# Editing a minibinder against a gamma-glutamyl AIG2-like cyclotransferase

The target is a gamma-glutamyl AIG2-like cyclotransferase from Leeuwenhoekiella.

Target sequence: MAFLFTYGSLQNIKIQKELFGRKLEGKKDILKKYRLGTIKIPENHPQAKTYFIAIYTGDKYDQIAGSVYELQDFELALADEYEGSSYERKIITLASNTKANIYCEIQKNNID

Starting binder: NPLPRGYKMTEEELKEAKEFLEKNPDKVKEAAKELLKSVNVSVSEFDDDDFQEFAEYVAYGFLNGTLEDVAQYFGP

A model of the two together, with the target as the first chain:
Amino acid sequence: MAFLFTYGSLQNIKIQKELFGRKLEGKKDILKKYRLGTIKIPENHPQAKTYFIAIYTGDKYDQIAGSVYELQDFELALADEYEGSSYERKIITLASNTKANIYCEIQKNNID
Amino acid sequence: NPLPRGYKMTEEELKEAKEFLEKNPDKVKEAAKELLKSVNVSVSEFDDDDFQEFAEYVAYGFLNGTLEDVAQYFGP
């Protein structure tokens, strides 16, 4: 069992039924210190399309509104497959103090 | 595989959305710009084809009373 915060298409009931075989029960929540940005997917592709993506800023005035859902472990794996490899998934504490998985910008390795 | 958008309109829904956009281009495009502004995303981050698709989803939102959900179709 794990929590997933989503600011995008996994909030859609039709998508939930198609992907998980059930409607999810969710609660509104806020991801602090992130702003919404864009990414082109697939990378370096002439027919890439624009999608939204959460970008960490650390700024207390930046936030993203979304919803949090409780998923079984296999459902989180299905979400990973659906979102693909253009996002990183990590655990963040939401404004509600819920620890949840989010899909966000891949951080390039900064190790010296 | 990544999905093209978080809600894939049926062929009939898309046809109706395109027709609404064609008949109401300023209304729909202005609402699309306001929606992007409300989530702090610049219109310039969309090329013309992607903005056209976004506007088609905004038109769909007008037709179905779901305008506030449109941005969800574009992210995880």

All structures and binding changes here are computed predictions, with nothing measured in the lab.

## Helix 3 and the loops of the binder

Round 1. What effect does the binder edit D50W have on predicted affinity?

Prediction: Affinity decreases, so the starting design remains the reference. Asp50, in helix 3, forms a salt bridge with target Lys40 and hydrogen bonds to target Thr50. Tryptophan lies against target Thr50 and Phe52 and keeps the bond to the threonine's backbone, but loses the other polar links. A bulky ring probably fits this polar spot poorly.

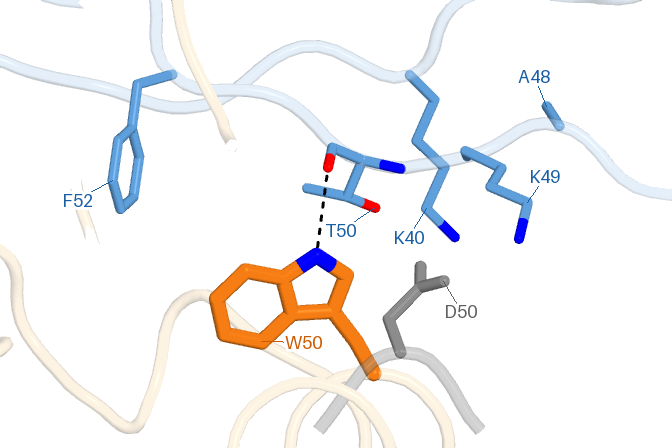
D50W beside target Lys40, Lys49, Thr50 and Phe52, with the old side chain gray, the new one orange and target residues blue. Each close-up shows one of several predicted models, with close polar atoms joined by dashes; the discussion ignores those that don't recur across predictions.

Round 2. If we make E53G, do we lose predicted affinity?

Prediction: No, affinity is kept, and the reference is unchanged. Glu53 in helix 3 pairs with target Lys49, whereas glycine only grazes target Gln47. Binder Lys8 also picks up a contact with target His45. The salt bridge seems dispensable in this setting.

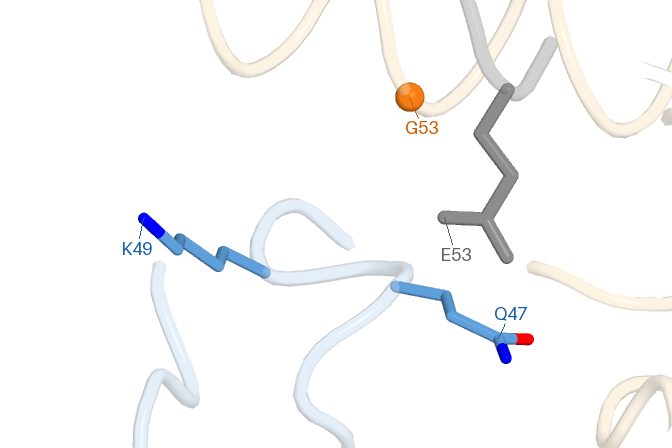
E53G with target Gln47 and Lys49.

Round 3. Would you expect L3I to destabilise the complex?

Prediction: No, stability likely stays about the same, and Leu3 is retained. In the N-terminal loop, Leu3 makes a backbone hydrogen bond to target Tyr51. Isoleucine instead rests against target Glu18, Leu19 and Tyr82. The trade appears even, suggesting that either greasy side chain will serve.

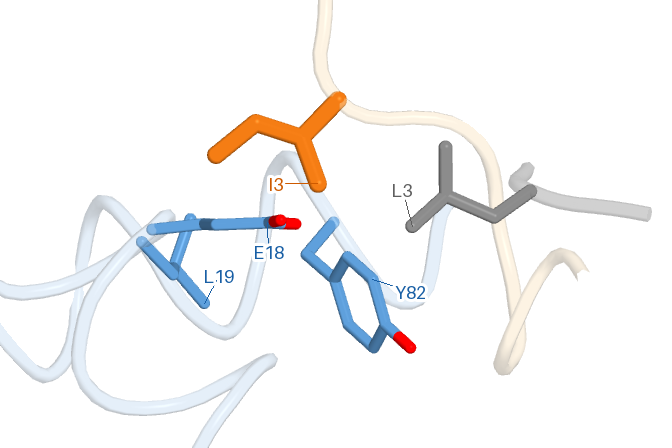
L3I near target Glu18, Leu19 and Tyr82, with the old binder laid onto the new pose.

Round 4. Is it true that D47K would impair recognition of the target?

Prediction: True, recognition is impaired, and the edit is dropped. Asp47, in the loop before helix 3, forms a salt bridge with target Lys40. Lysine hardly reaches that residue and carries the same charge, so the lost attraction is the likely cost.

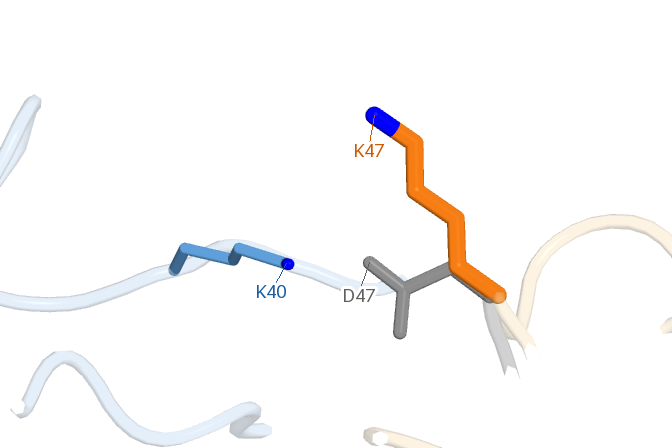
D47K near target Lys40, with the old binder laid onto the new pose.

Round 5. What impact do G6Y and D50L together have on modelled binding strength?

Prediction: Binding strength decreases sharply, and neither edit is kept. In the reference, loop residue Gly6 sits lightly against target Ser9, Asn12, Ile15 and Tyr82, while Asp50 bonds to target Lys40 and Thr50. The variant cannot be placed reliably on the target, so there are no new contacts to interpret and neither edit can be singled out.

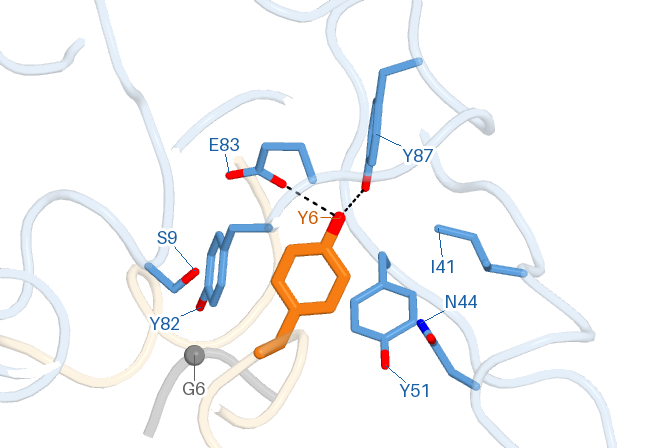
G6Y with target residues including Ser9, Tyr51, Tyr82 and Glu83.

## The C-terminal end and the connecting loops

Round 6. Could you tell me whether P76A loses or gains predicted affinity relative to the reference?

Prediction: It gains affinity and becomes the reference. Pro76, the binder's last residue, nestles among target Tyr7, Glu83, Tyr87 and Tyr103, with backbone hydrogen bonds to target Thr6, Tyr7 and Gly8. Alanine keeps only the Thr6 bond and the packing with Tyr7 and Tyr87.

Elsewhere, however, binder Arg5 gains a salt bridge with target Glu83, and binder Leu3 meets target Glu18 and Leu19. The smaller residue may leave room for the N-terminal loop to settle.

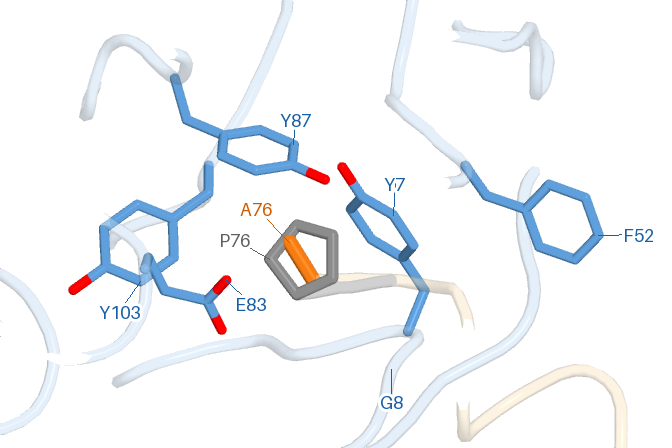
P76A among target Tyr7, Gly8, Glu83, Tyr87 and Tyr103.

Round 7. How does Q72I affect predicted affinity?

Prediction: There is no discernible effect, and Gln72 stays. At this helix 4 position, both residues lie against target Gly8 and Gln11 and share a backbone hydrogen bond with target Ser9. That bond needs no particular side chain, which may explain the tolerance.

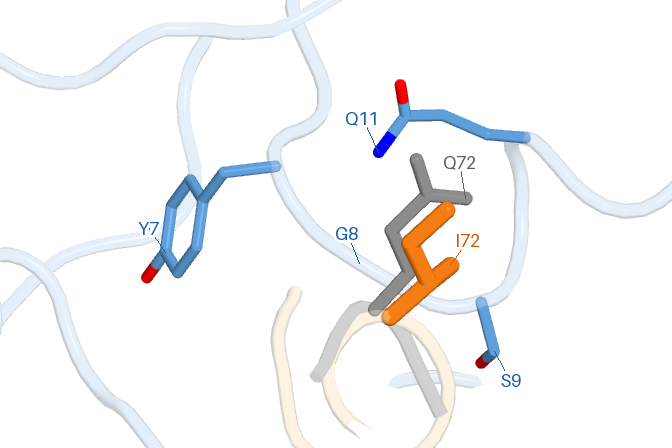
Q72I beside target Gly8, Ser9 and Gln11.

Round 8. Do we lose predicted affinity by making K8W and G75T?

Prediction: Yes, affinity falls steeply, and both are discarded. Loop residue Lys8 has no lasting contact, and tryptophan merely brushes target Lys14. Near the C-terminus, Gly75 has a backbone hydrogen bond with target Ser9. Threonine also bonds to Ser9 and presses against target Gly8 and Phe52, while binder Gly6 loses its bond to target Tyr82. Crowding at position 75 is plausible, but the paired edits leave the cause open.

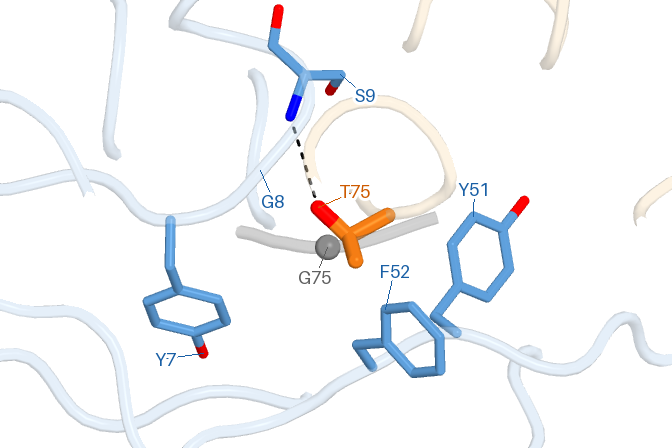
G75T with target Gly8, Ser9 and Phe52.

Round 9. Would you expect K8N with D47Y to destabilise the complex?

Prediction: Yes, the complex is likely destabilised, so the reference stands. Asn8, like Lys8, makes no persistent contact. Tyr47 leans on target Lys40 but cannot replace the aspartate's salt bridge. Together with round 4, this points toward the missing negative charge, although a contribution from K8N cannot be excluded.

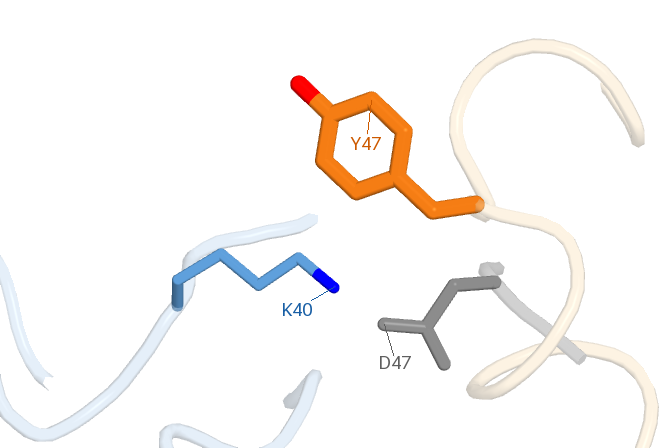
D47Y beside target Lys40.

Round 10. N40G would impair recognition of the target: true or not?

Prediction: Not true; recognition improves, and N40G joins P76A in the reference. Position 40 lies in the loop after helix 2, and asparagine and glycine both only skim target Leu36. The contacts do not explain the gain. Glycine may let the loop turn more comfortably, but that is conjecture.

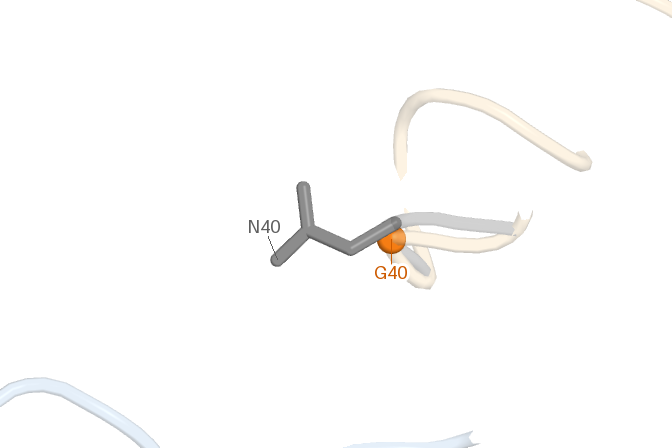
N40G, with no target residue close enough to be drawn.

## The two ends of the chain and the target's strands

Round 11. How does modelled binding strength respond to R5V with A76S?

Prediction: Binding strength decreases, and neither edit is carried forward. Arg5 lies against target Tyr51 and Tyr87, hydrogen bonds to Tyr87 and pairs with target Glu83. Valine gives all this up for a glancing contact with target Glu18, and binder Leu3 loses its packing too.

Ser76 adds hydrogen bonds to target Tyr7 and Gly8, though it no longer packs against Tyr7. Losing the arginine is the likelier cause, but this pair cannot establish it.

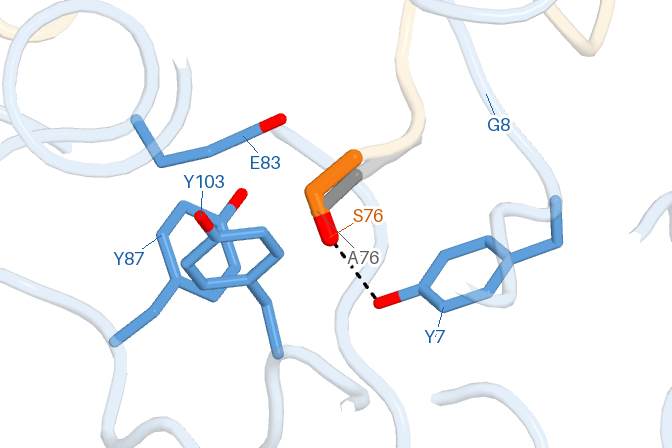
A76S among target Tyr7, Gly8, Glu83, Tyr87 and Tyr103.

Round 12. Does G6Y alone lose or gain predicted affinity against the reference?

Prediction: It loses affinity and is set aside. The Gly6 backbone now hydrogen bonds to target Tyr82. Tyrosine loses that bond and makes only faint contact with target Ile15 and Tyr82. Glycine probably allows a close approach that a large ring prevents, which could also account for part of round 5.

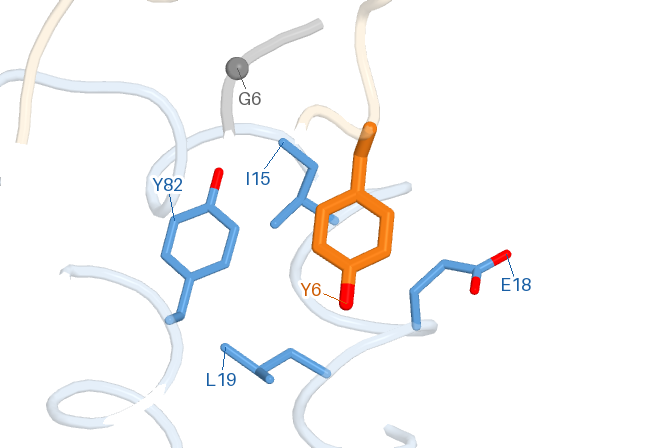
G6Y near target Ile15, Glu18, Leu19 and Tyr82, with the old binder laid onto the new pose.

Round 13. What does F46I do to predicted affinity?

Prediction: Affinity decreases, so Phe46 stays. From the loop before helix 3, its ring spans target Thr50 and Phe52, whereas isoleucine reaches only Thr50. Neighbouring binder Glu45 also loses its hydrogen bonds and packing with target Thr38. The broad ring seems both to cover the strand surface and to hold its own loop in place.

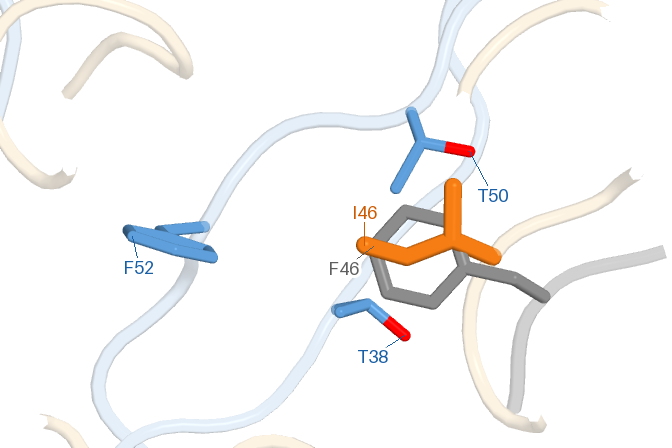
F46I with target Thr38, Thr50 and Phe52.

## Helix 3 and the flanking contacts

Round 14. If we make P4Q and D50S, is predicted affinity lost?

Prediction: No, we gain it, and both edits enter the reference. In the N-terminal loop, proline and glutamine alike barely reach target Tyr82. Ser50 gives up the aspartate's salt bridge with target Lys40 but keeps a hydrogen bond to target Thr50. Binder Val39 gains contact with target Phe52, and binder Phe46 with target Thr38.

A small polar residue may let this face sit closer, although the credit cannot be divided between the edits. The salt bridge from position 50 is evidently not essential, which favors bulk as the explanation for round 1.

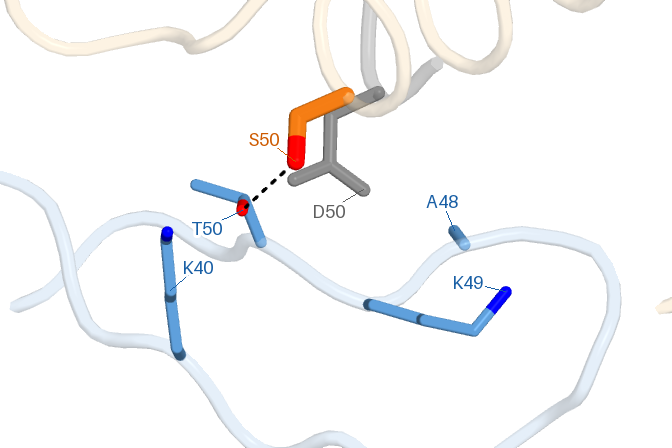
D50S beside target Lys40, Ala48, Lys49 and Thr50.

Round 15. Is D47G expected to destabilise the complex?

Prediction: Yes, the complex is likely destabilised severely, and Asp47 is kept. Glycine forfeits the salt bridge with target Lys40 and holds no target contact. Binder Glu45 also loses its hydrogen bonds to target Thr38. With serine at position 50, Asp47 is the only remaining salt-bridge partner for Lys40, which may deepen the loss, as may a floppier loop.

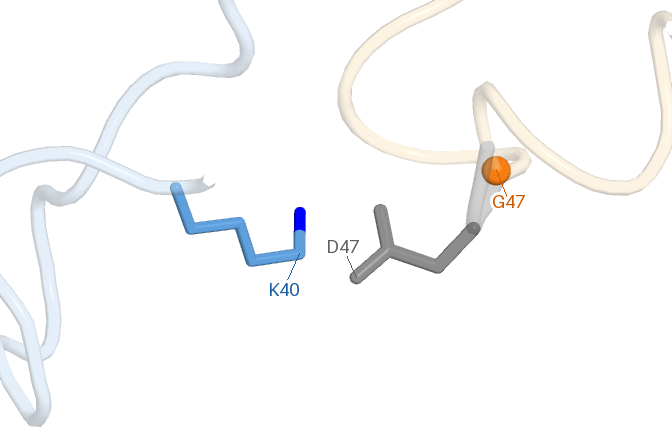
D47G with target Lys40.

Round 16. Is it true that R5L would impair recognition?

Prediction: True, recognition suffers, and the reference is unchanged. Arg5 reaches among target Tyr51, Tyr82 and Tyr87, with a salt bridge to Glu83 and a hydrogen bond to Tyr87. Leucine only brushes Tyr82. This single edit supports the reading of round 11: the site appears to need arginine's length and charged tip.

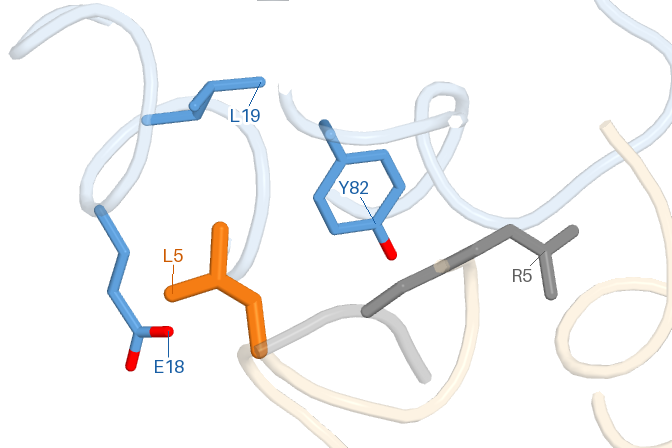
R5L near target Glu18, Leu19 and Tyr82, with the old binder laid onto the new pose.

Round 17. What is the impact of E53I with Y57S on modelled binding strength?

Prediction: Binding strength decreases, so both are dropped. In helix 3, Glu53 touches target Gln47 and Ala48 and bonds to target Lys49, while Tyr57 lies against Gln47 and hydrogen bonds to it. Isoleucine retains only the Ala48 contact, and serine retains none. Since E53G was tolerated, Y57S is a suspect, but that test used an earlier reference and a different replacement.

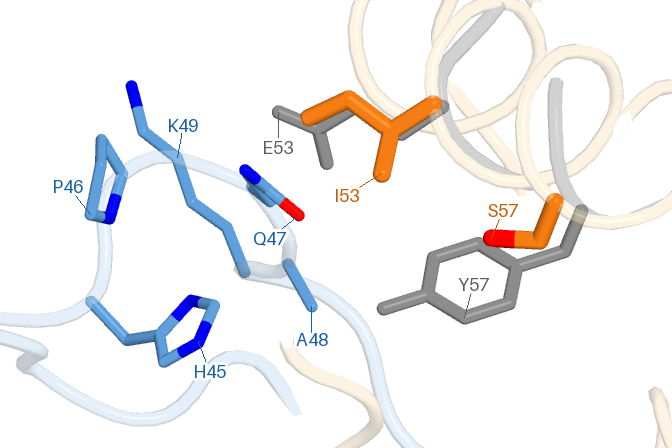
E53I and Y57S beside target Gln47, Ala48 and Lys49.

Round 18. Relative to the reference, does G75I lose or gain predicted affinity?

Prediction: It loses a great deal and is discarded. Gly75 sits in light contact with target Tyr7, Gly8, Ser9, Phe52 and Glu83. Isoleucine adds backbone hydrogen bonds to Ser9 and packing against Phe52. However, binder Phe74 loses its backbone bond with that phenylalanine, and binder Phe46 loses contact with it. As with threonine in round 8, a branched side chain probably forces its neighbours out of position.

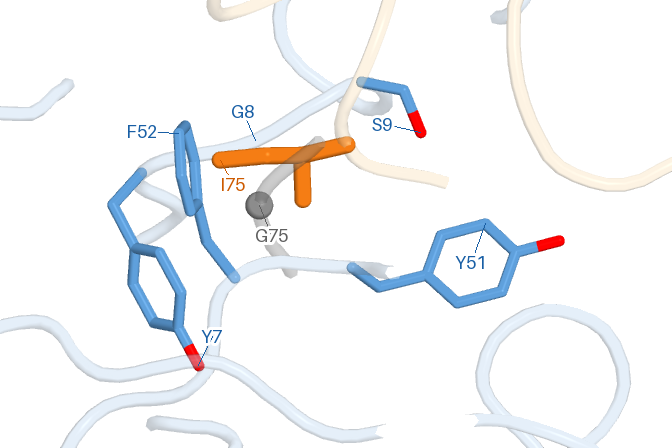
G75I among target Tyr7, Gly8, Ser9, Tyr51 and Phe52.

## The best design

The best design is the reference from round 14, carrying P4Q, N40G, D50S and P76A. It is predicted to bind far better than the starting design, with a confidently modelled interface.

Final binder: NPLQRGYKMTEEELKEAKEFLEKNPDKVKEAAKELLKSVGVSVSEFDDDSFQEFAEYVAYGFLNGTLEDVAQYFGA

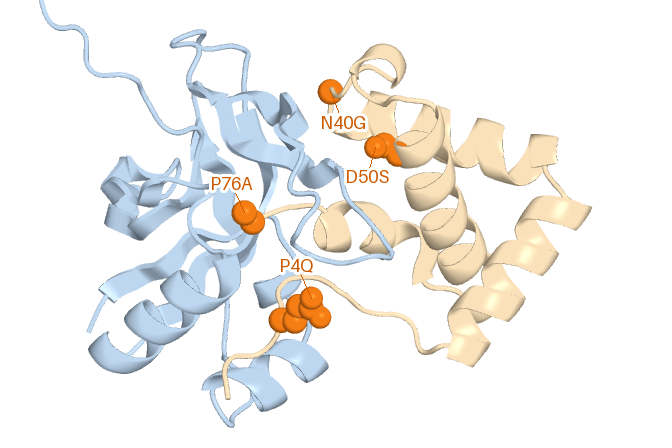
The whole final complex, with the target pale blue, the binder pale orange and side chains that differ from the start as orange spheres.

## What this target wants from a binder

The predictions favor two charged anchors on the binder: an arginine at position 5 for target Glu83 and its surrounding tyrosines, and an aspartate at 47 for target Lys40. They also favor an aromatic ring at 46, covering target Thr50 and Phe52. Binder Leu36, Val39, Val41 and Phe74 complete the hydrophobic cover of Phe52, though no round tests them.

Elsewhere, small residues fare best: glycine at binder positions 6, 40 and 75, alanine at 76, and serine at 50, the last tested only alongside P4Q. Binder Tyr57 is probably worth keeping for its hold on target Gln47. Positions 3 and 72 accept isoleucine, and position 53 accepts glycine in the starting design.

The predictions argue against removing either charged anchor, replacing the ring at 46, or adding bulk at 6, 50 or 75. New contacts at an edited residue are no guarantee of better predicted binding, especially when its neighbours lose theirs.